# Interface mutations in a nanobody designed against a DUF7146 protein

The target is a DUF7146 domain-containing protein from Novosphingobium, possibly a single domain of it.

Target sequence: MRALRTDRLAIPTAGAEAGLMDADGRERQLVGRLRSLWKAAHPITDTPASIYAVMRGFTGSHAALRYHDHVPLGRGADARFRPALLAALEADAGVIALERLFLDPRTGLPADDLDPPKRLLGRPLGAAVRFGAASNVLGLAEGWETAWSAHILLGIPVWAALGADRLSQVTVPERVEHLILLPDDDAPGRHGARRAIETHAQPGRTIETLFPGGGFNDWNDRHRSEGGGGRRWLRQEA

Starting nanobody: QVQLQESGGGLVQAGGSLRLSCAASGNTYSIYSMGWYRQAPGKEREFVAAITLAGNTKYADSVKGRFTISRDNAKNTVYLQMNSLKPEDTAVYYCASNTGDYWGQGTQVTVSS

Modelled complex:
């Protein structure tokens, strides 16, 4: 990556001196920089991120996910640049935040010197990681691995809120007639789903909650165990 | 909860072949993907090959066409068939499950020129 080129924002700050920008100006600059990073990032195919995806039980790629080997971690002069998988949080106006999963580029596994290895960049507001465009139907899940698995298993568009509390915060388009909440099967997920029902209620919209079943916590767990193209192939007496 | 045990390493001449095994025990229902990794002296651990429950495979570029990952569900075992071995394949080979949740202890492969 040529970080200096891809980190530069073309959008001028609104009249403020650089060191005296207000919070809105700093946010606009950050959004401009993260969009430049997203544009510079590559499809995950043939990158360390594709190793991560395979180890999580996925067989392909998706436009919501990209990879870059020079992703900022930290602020200002203390920023370090590291390889990461990027999941784009989109609003109607475009990408406004990124979830960065920092990876060891030789193994494709989460960086073991970071806890957590996933870090949000930007303010997500009503944005979500989008596995497919919303139509008259939309699934809404917590994590992007869960959303991608549910998208594959259920054959519908699924958006990831990136948090149980954010299930109620995502902006769900009015055209969605059937909203399917896909929370993790745990107390935070159940609570977030109940709040999302209240928030997303709209005339003519049905809202249902669908858990993965079978004792699985989330749809990625289910996907990896059976619906992700497989049985328990390492045990005879499963 | 899961124990992984590699075997099949050893000393082999360049151009030779070796088959590594990774036997899984414990809560093997939790295993959804298996990967082989390797670490040469003085180098960082690197990805070699992976296989998923769906049977999809992925290989590092340096081993494509020479190595084959496979599984035997009857034996709870994943294999790495290594053909046309080169001195640069010399390393400790590790088996790992999922996204690095469980690791074996490693098996040494030494390829002499």

The site spans three target segments: a helix and loop at S50–T59, a loop at R106–P110, and a helix end around R224 with the tail that follows. The nanobody initially meets the first mainly through its CDRs, the second through framework residues, and the third through both. Numbering is sequential along each chain and follows no antibody scheme. All structures are models, and every binding outcome is predicted from them, not measured.

## 1. Y32S

If the binder undergoes Y32S, its complex with the target is predicted to form far more readily. Both tyrosine and serine at this CDR1 position contact target R224, but the nanobody repositions. Binder L53 gains target G227, binder M34 and R71 leave target W233, and binder S33 loses its hydrogen bond to the target M55 backbone. Removing the ring may permit a better overall fit. Y32S enters the parent sequence.

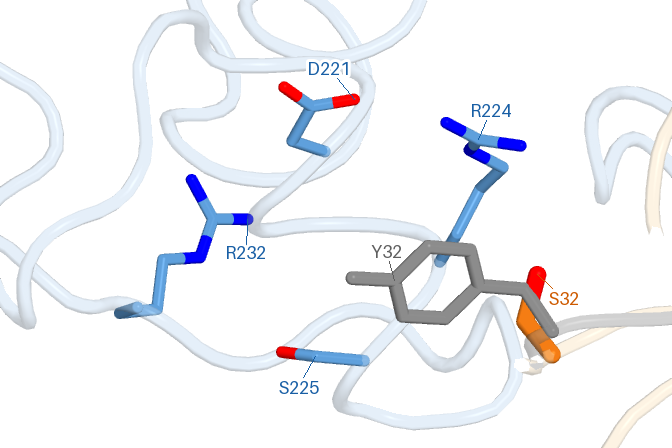
Y32S near target D221, R224, S225 and R232, with the old side chain gray, the new one orange and target residues blue. The close-ups each come from a single predicted structure, whose polar contacts are dashed; a bond that most other predictions lack is treated as absent in the text.

## 2. S32I

S32I greatly weakens predicted binding and is discarded. Serine lies against target R224, whereas the isoleucine variant cannot be placed reliably. A branched hydrocarbon may be ill suited to this polar helix end.

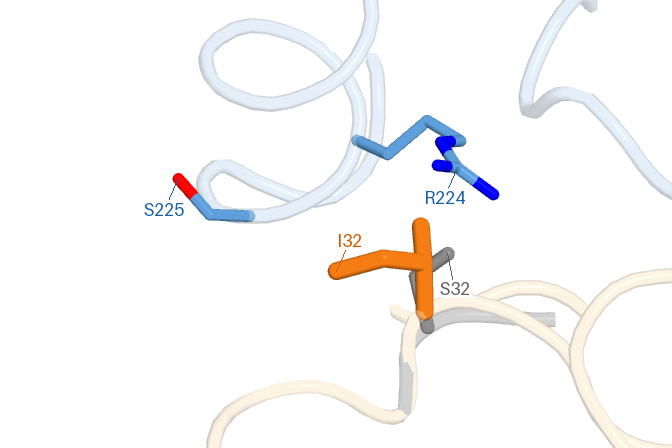
S32I overlaid on the earlier design's pose, beside target R224 and S225.

## 3. S33Q

If S33Q is made, predicted binding goes down sharply, and the parent sequence stands. In CDR1, serine touches target M55 and hydrogen-bonds to the target V54 backbone. The variant yields no dependable arrangement, perhaps because glutamine is too long for such a close approach.

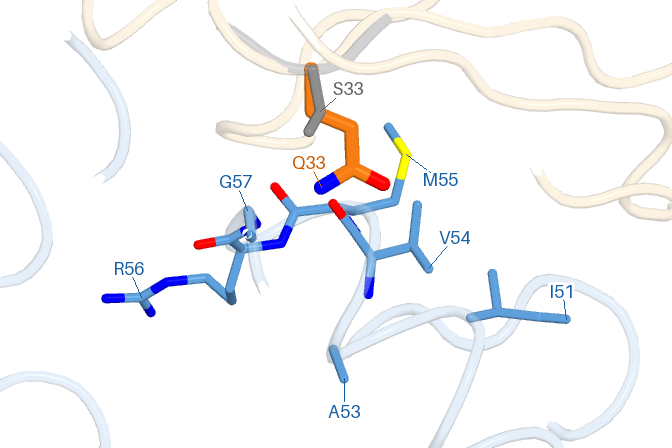
S33Q overlaid on the earlier design's pose, near target V54, M55 and R56.

## 4. K58N

Under K58N, modeled affinity moves far downward, so lysine stays. This CDR2 lysine hydrogen-bonds to target S50 and lies along S50, I51 and V54. Asparagine bonds to both the side chain and backbone of S50, but loses I51 as the binder moves. The extra polar contact apparently cannot replace lysine's long aliphatic stem.

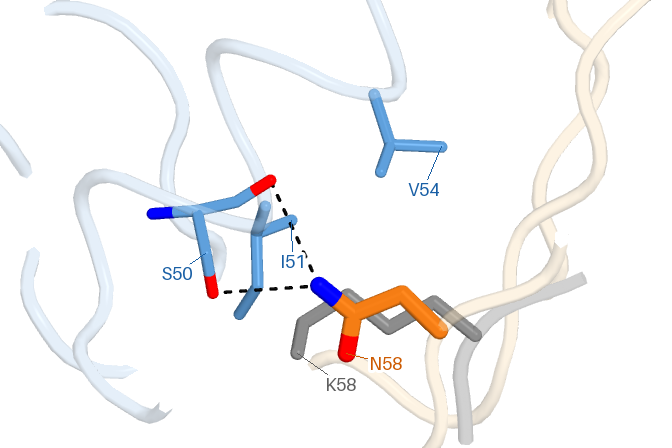
K58N beside target S50, I51 and V54.

## 5. G35Y

With G35Y, the complex is expected to form far less readily, and the mutation is dropped. Glycine at this CDR1 position grazes target M55, and the tyrosine variant has no reliable placement. The ring probably lacks room.

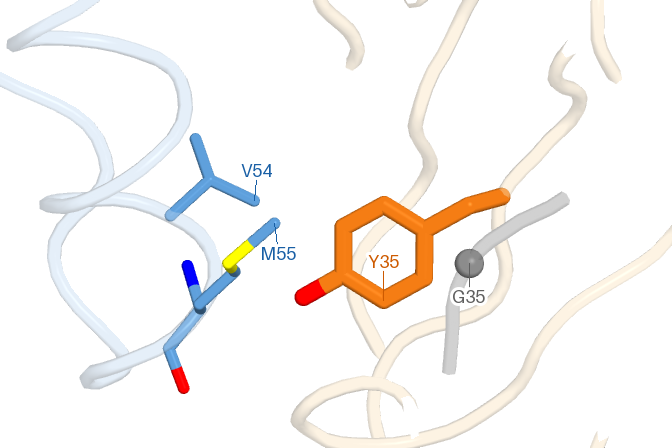
G35Y near target V54 and M55.

## 6. S33V/A54Q

S33V/A54Q improves predicted binding, and both mutations join the parent sequence. Valine keeps the contact with target M55 but gives up serine's hydrogen bond to target V54. In CDR2, alanine touches only target G227, while glutamine also reaches E226 and hydrogen-bonds to its backbone. Binder L53 loses target G227. Glutamine's amide plausibly suits the exposed backbone of a helix end, although this round cannot separate the two mutations.

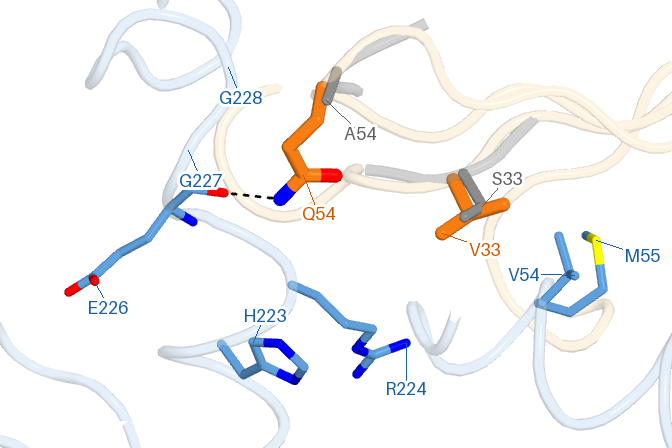
S33V/A54Q with target V54, M55, E226 and G227.

## 7. N98Y

If N98Y is introduced, predicted binding falls steeply, so asparagine remains. This CDR3 residue only brushes target M55 and R224. Tyrosine presses against target R56 and R224, binder Y29 gains target F216, D221 and R224, and binder Q54 loses its packing against target E226. The mostly added contacts do not explain the decline, though the ring may be hard to accommodate.

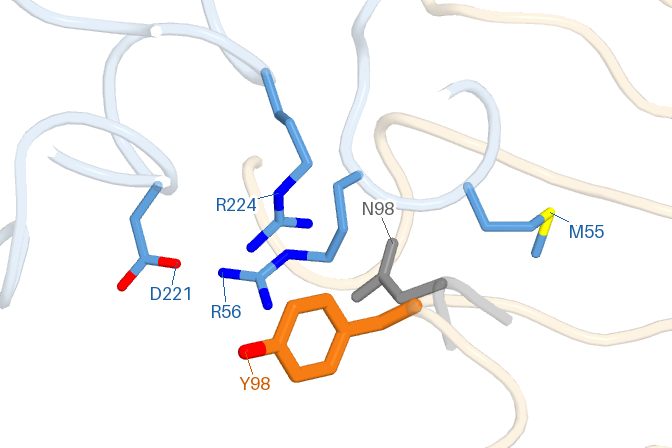
N98Y among target M55, R56, D221 and R224.

## 8. S32Q/L53S

Under S32Q/L53S, computed affinity hardly moves, and neither mutation is kept. Glutamine retains target R224 and adds a hydrogen bond to S225. In CDR2, serine replaces leucine's contact with target S225 with a hydrogen bond to the R224 backbone, while binder Q54 stops resting against target E226. Position 32 may accept a longer side chain if it is polar and flexible, or the two effects may cancel.

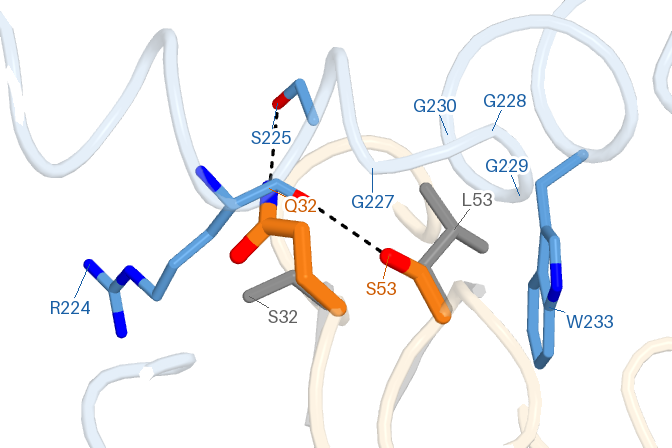
S32Q/L53S near target R224, S225, G227 and W233.

## 9. G35I

If the binder undergoes G35I, the complex is predicted to form much less readily, and glycine is retained. Isoleucine touches target M55 more fully, but the binder is displaced: its Y37 gains a hydrogen bond to the target T107 backbone, and its T99 loses target Y52. Together with G35Y, this suggests that M55 needs the space glycine leaves.

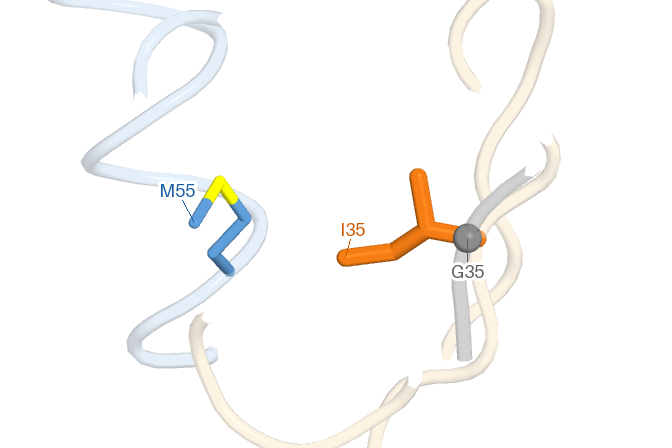
G35I against target M55.

## 10. G100I

G100I strongly weakens modeled binding and is set aside. The CDR3 glycine skims target L109, whereas isoleucine finds no consistent partner. The nanobody resettles, with its S32 and Y37 bonding to the target backbone, while its R45 and T99 lose target T107 and Y52, respectively. Glycine's small size or backbone freedom may help seat this loop.

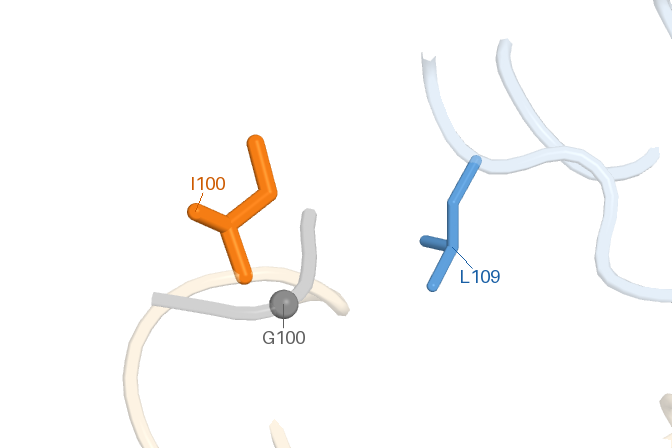
G100I beside target L109.

## 11. G26Y/Q54D

If G26Y/Q54D is made, predicted binding stays about level, and the parent sequence is unchanged. In CDR1, glycine's marginal contact with target Q236 gives way to a tyrosine with no lasting partner. Aspartate loses target E226 but keeps G227, forming a backbone-to-backbone hydrogen bond there. As the binder shifts, its Y29, V33 and L53 gain contacts that may compensate.

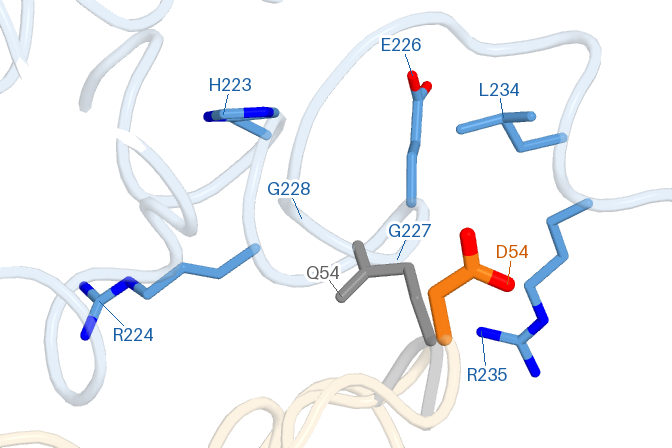
Q54D near target R224, E226, G227 and G228.

## 12. N98G

Under N98G, expected affinity is essentially unmoved, and the mutation is not adopted. Like asparagine, glycine only skirts target M55 and R224, although several contacts rearrange elsewhere. The asparagine side chain therefore seems dispensable, and the loss with tyrosine more likely reflects added bulk.

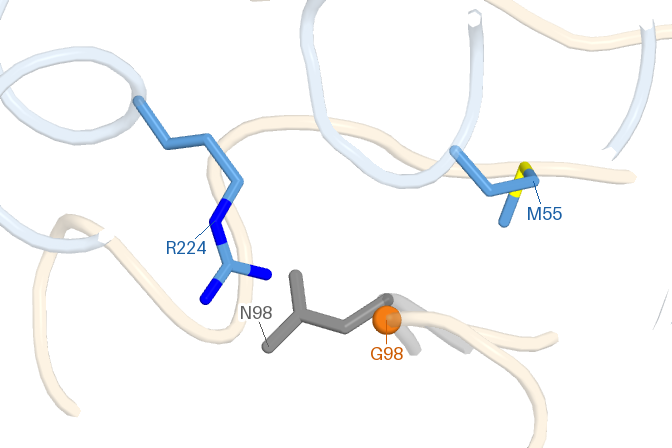
N98G near target M55 and R224.

## 13. V33S

With the reversion V33S, the complex is predicted to form about as readily, so valine stays. Serine keeps target M55 and restores the hydrogen bond to the V54 backbone. Either small residue serves, which points to A54Q as the main source of the gain in round 6.

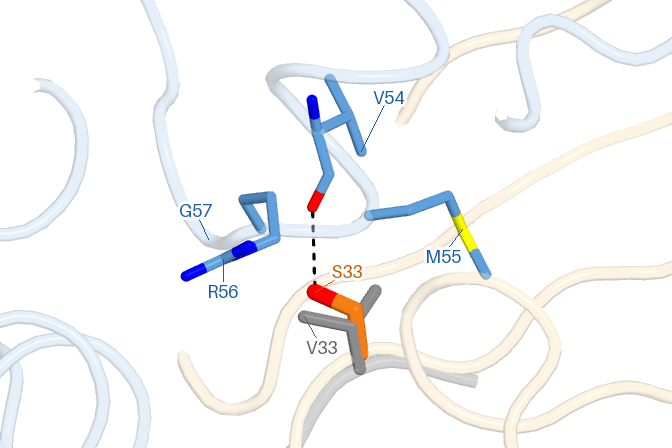
V33S beside target V54, M55, R56 and G57.

## 14. Q54E/G100M

Q54E/G100M greatly weakens computed binding and is discarded. Glutamate trades the hydrogen bond to the target E226 backbone for one to G228, and methionine extends glycine's faint contact into packing against target L109 and P110. The binder moves, and its L53 loses target S225. Bulk at position 100 is a plausible cause given G100I, but a negative charge near target E226 could contribute.

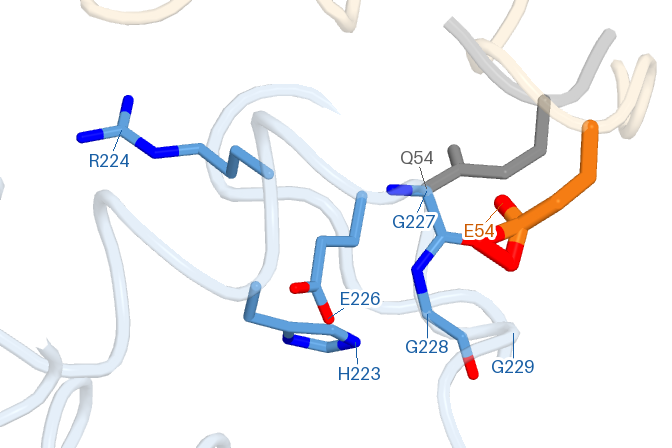
Q54E near target E226, G227 and G228.

## 15. Y29E

If Y29E is made, predicted binding goes up, and the mutation enters the parent sequence. The CDR1 tyrosine leans on target R235, whereas glutamate holds no persistent contact. Binder Q54 also loses its packing against target E226. These contacts do not explain the gain, though longer-range attraction to target R232 and R235 is possible.

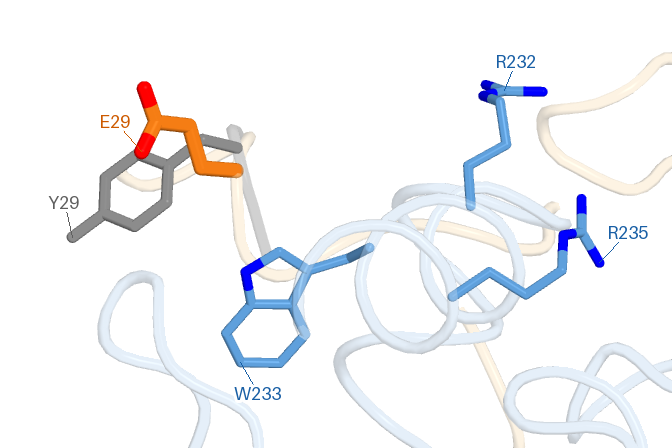
Y29E near target R232, W233 and R235.

## 16. K58M

Under K58M, modeled affinity scarcely changes, and lysine is kept. Methionine loses the hydrogen bond to target S50 but still covers S50, I51 and V54. Binder Q54 regains target E226, and binder E46 loses target R106. Read alongside K58N, this suggests that a long nonpolar surface matters more here than charge or hydrogen bonding.

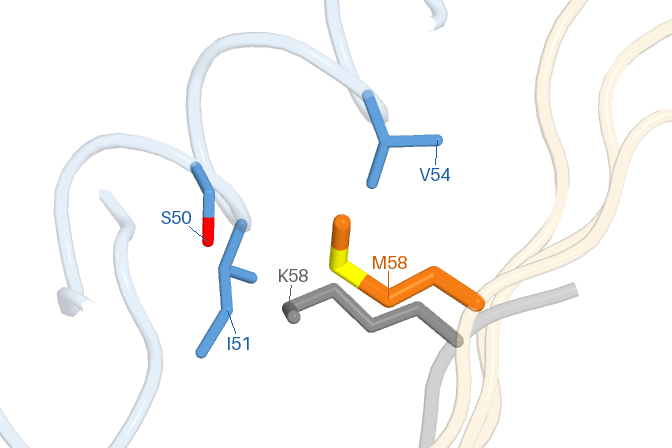
K58M against target S50, I51 and V54.

## Final design and target preferences

The best design carries Y29E/Y32S/S33V/A54Q and is predicted to bind far better than the starting nanobody, with a confidently modeled interface.

Final sequence: QVQLQESGGGLVQAGGSLRLSCAASGNTESISVMGWYRQAPGKEREFVAAITLQGNTKYADSVKGRFTISRDNAKNTVYLQMNSLKPEDTAVYYCASNTGDYWGQGTQVTVSS

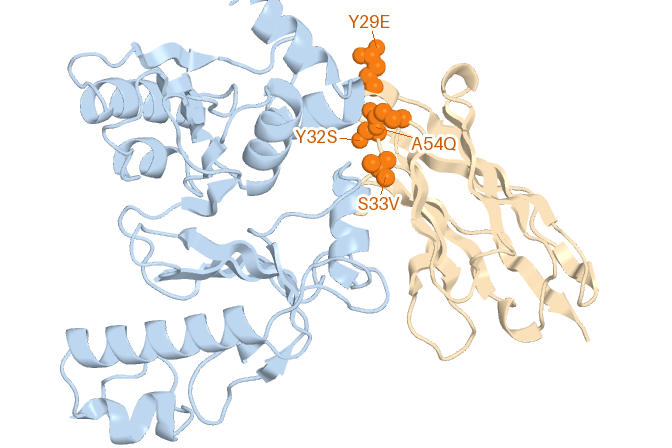
The final complex, with the target pale blue, the binder pale orange and side chains that differ from the start as orange spheres.

Along target S50–R56, the predictions favor a long lysine or methionine at binder position 58, a small serine or valine at 33, and glycine at 35. Binder T99 also contacts this helix, while framework Y37, E44–F47 and W103 hold the target R106–L109 loop, but these binder positions are untested.

Near target R224–G227, the predictions favor serine at binder position 32 and glutamine at 54, which in the final model hydrogen-bonds to the target R224 backbone. Glutamate is preferred over tyrosine at binder position 29, near the target's arginine-rich tail.

The binder residues to avoid, according to these models, are tyrosine or isoleucine at 32, glutamine at 33, asparagine at 58, and bulky side chains at 35, 98 and 100, even where they add contacts.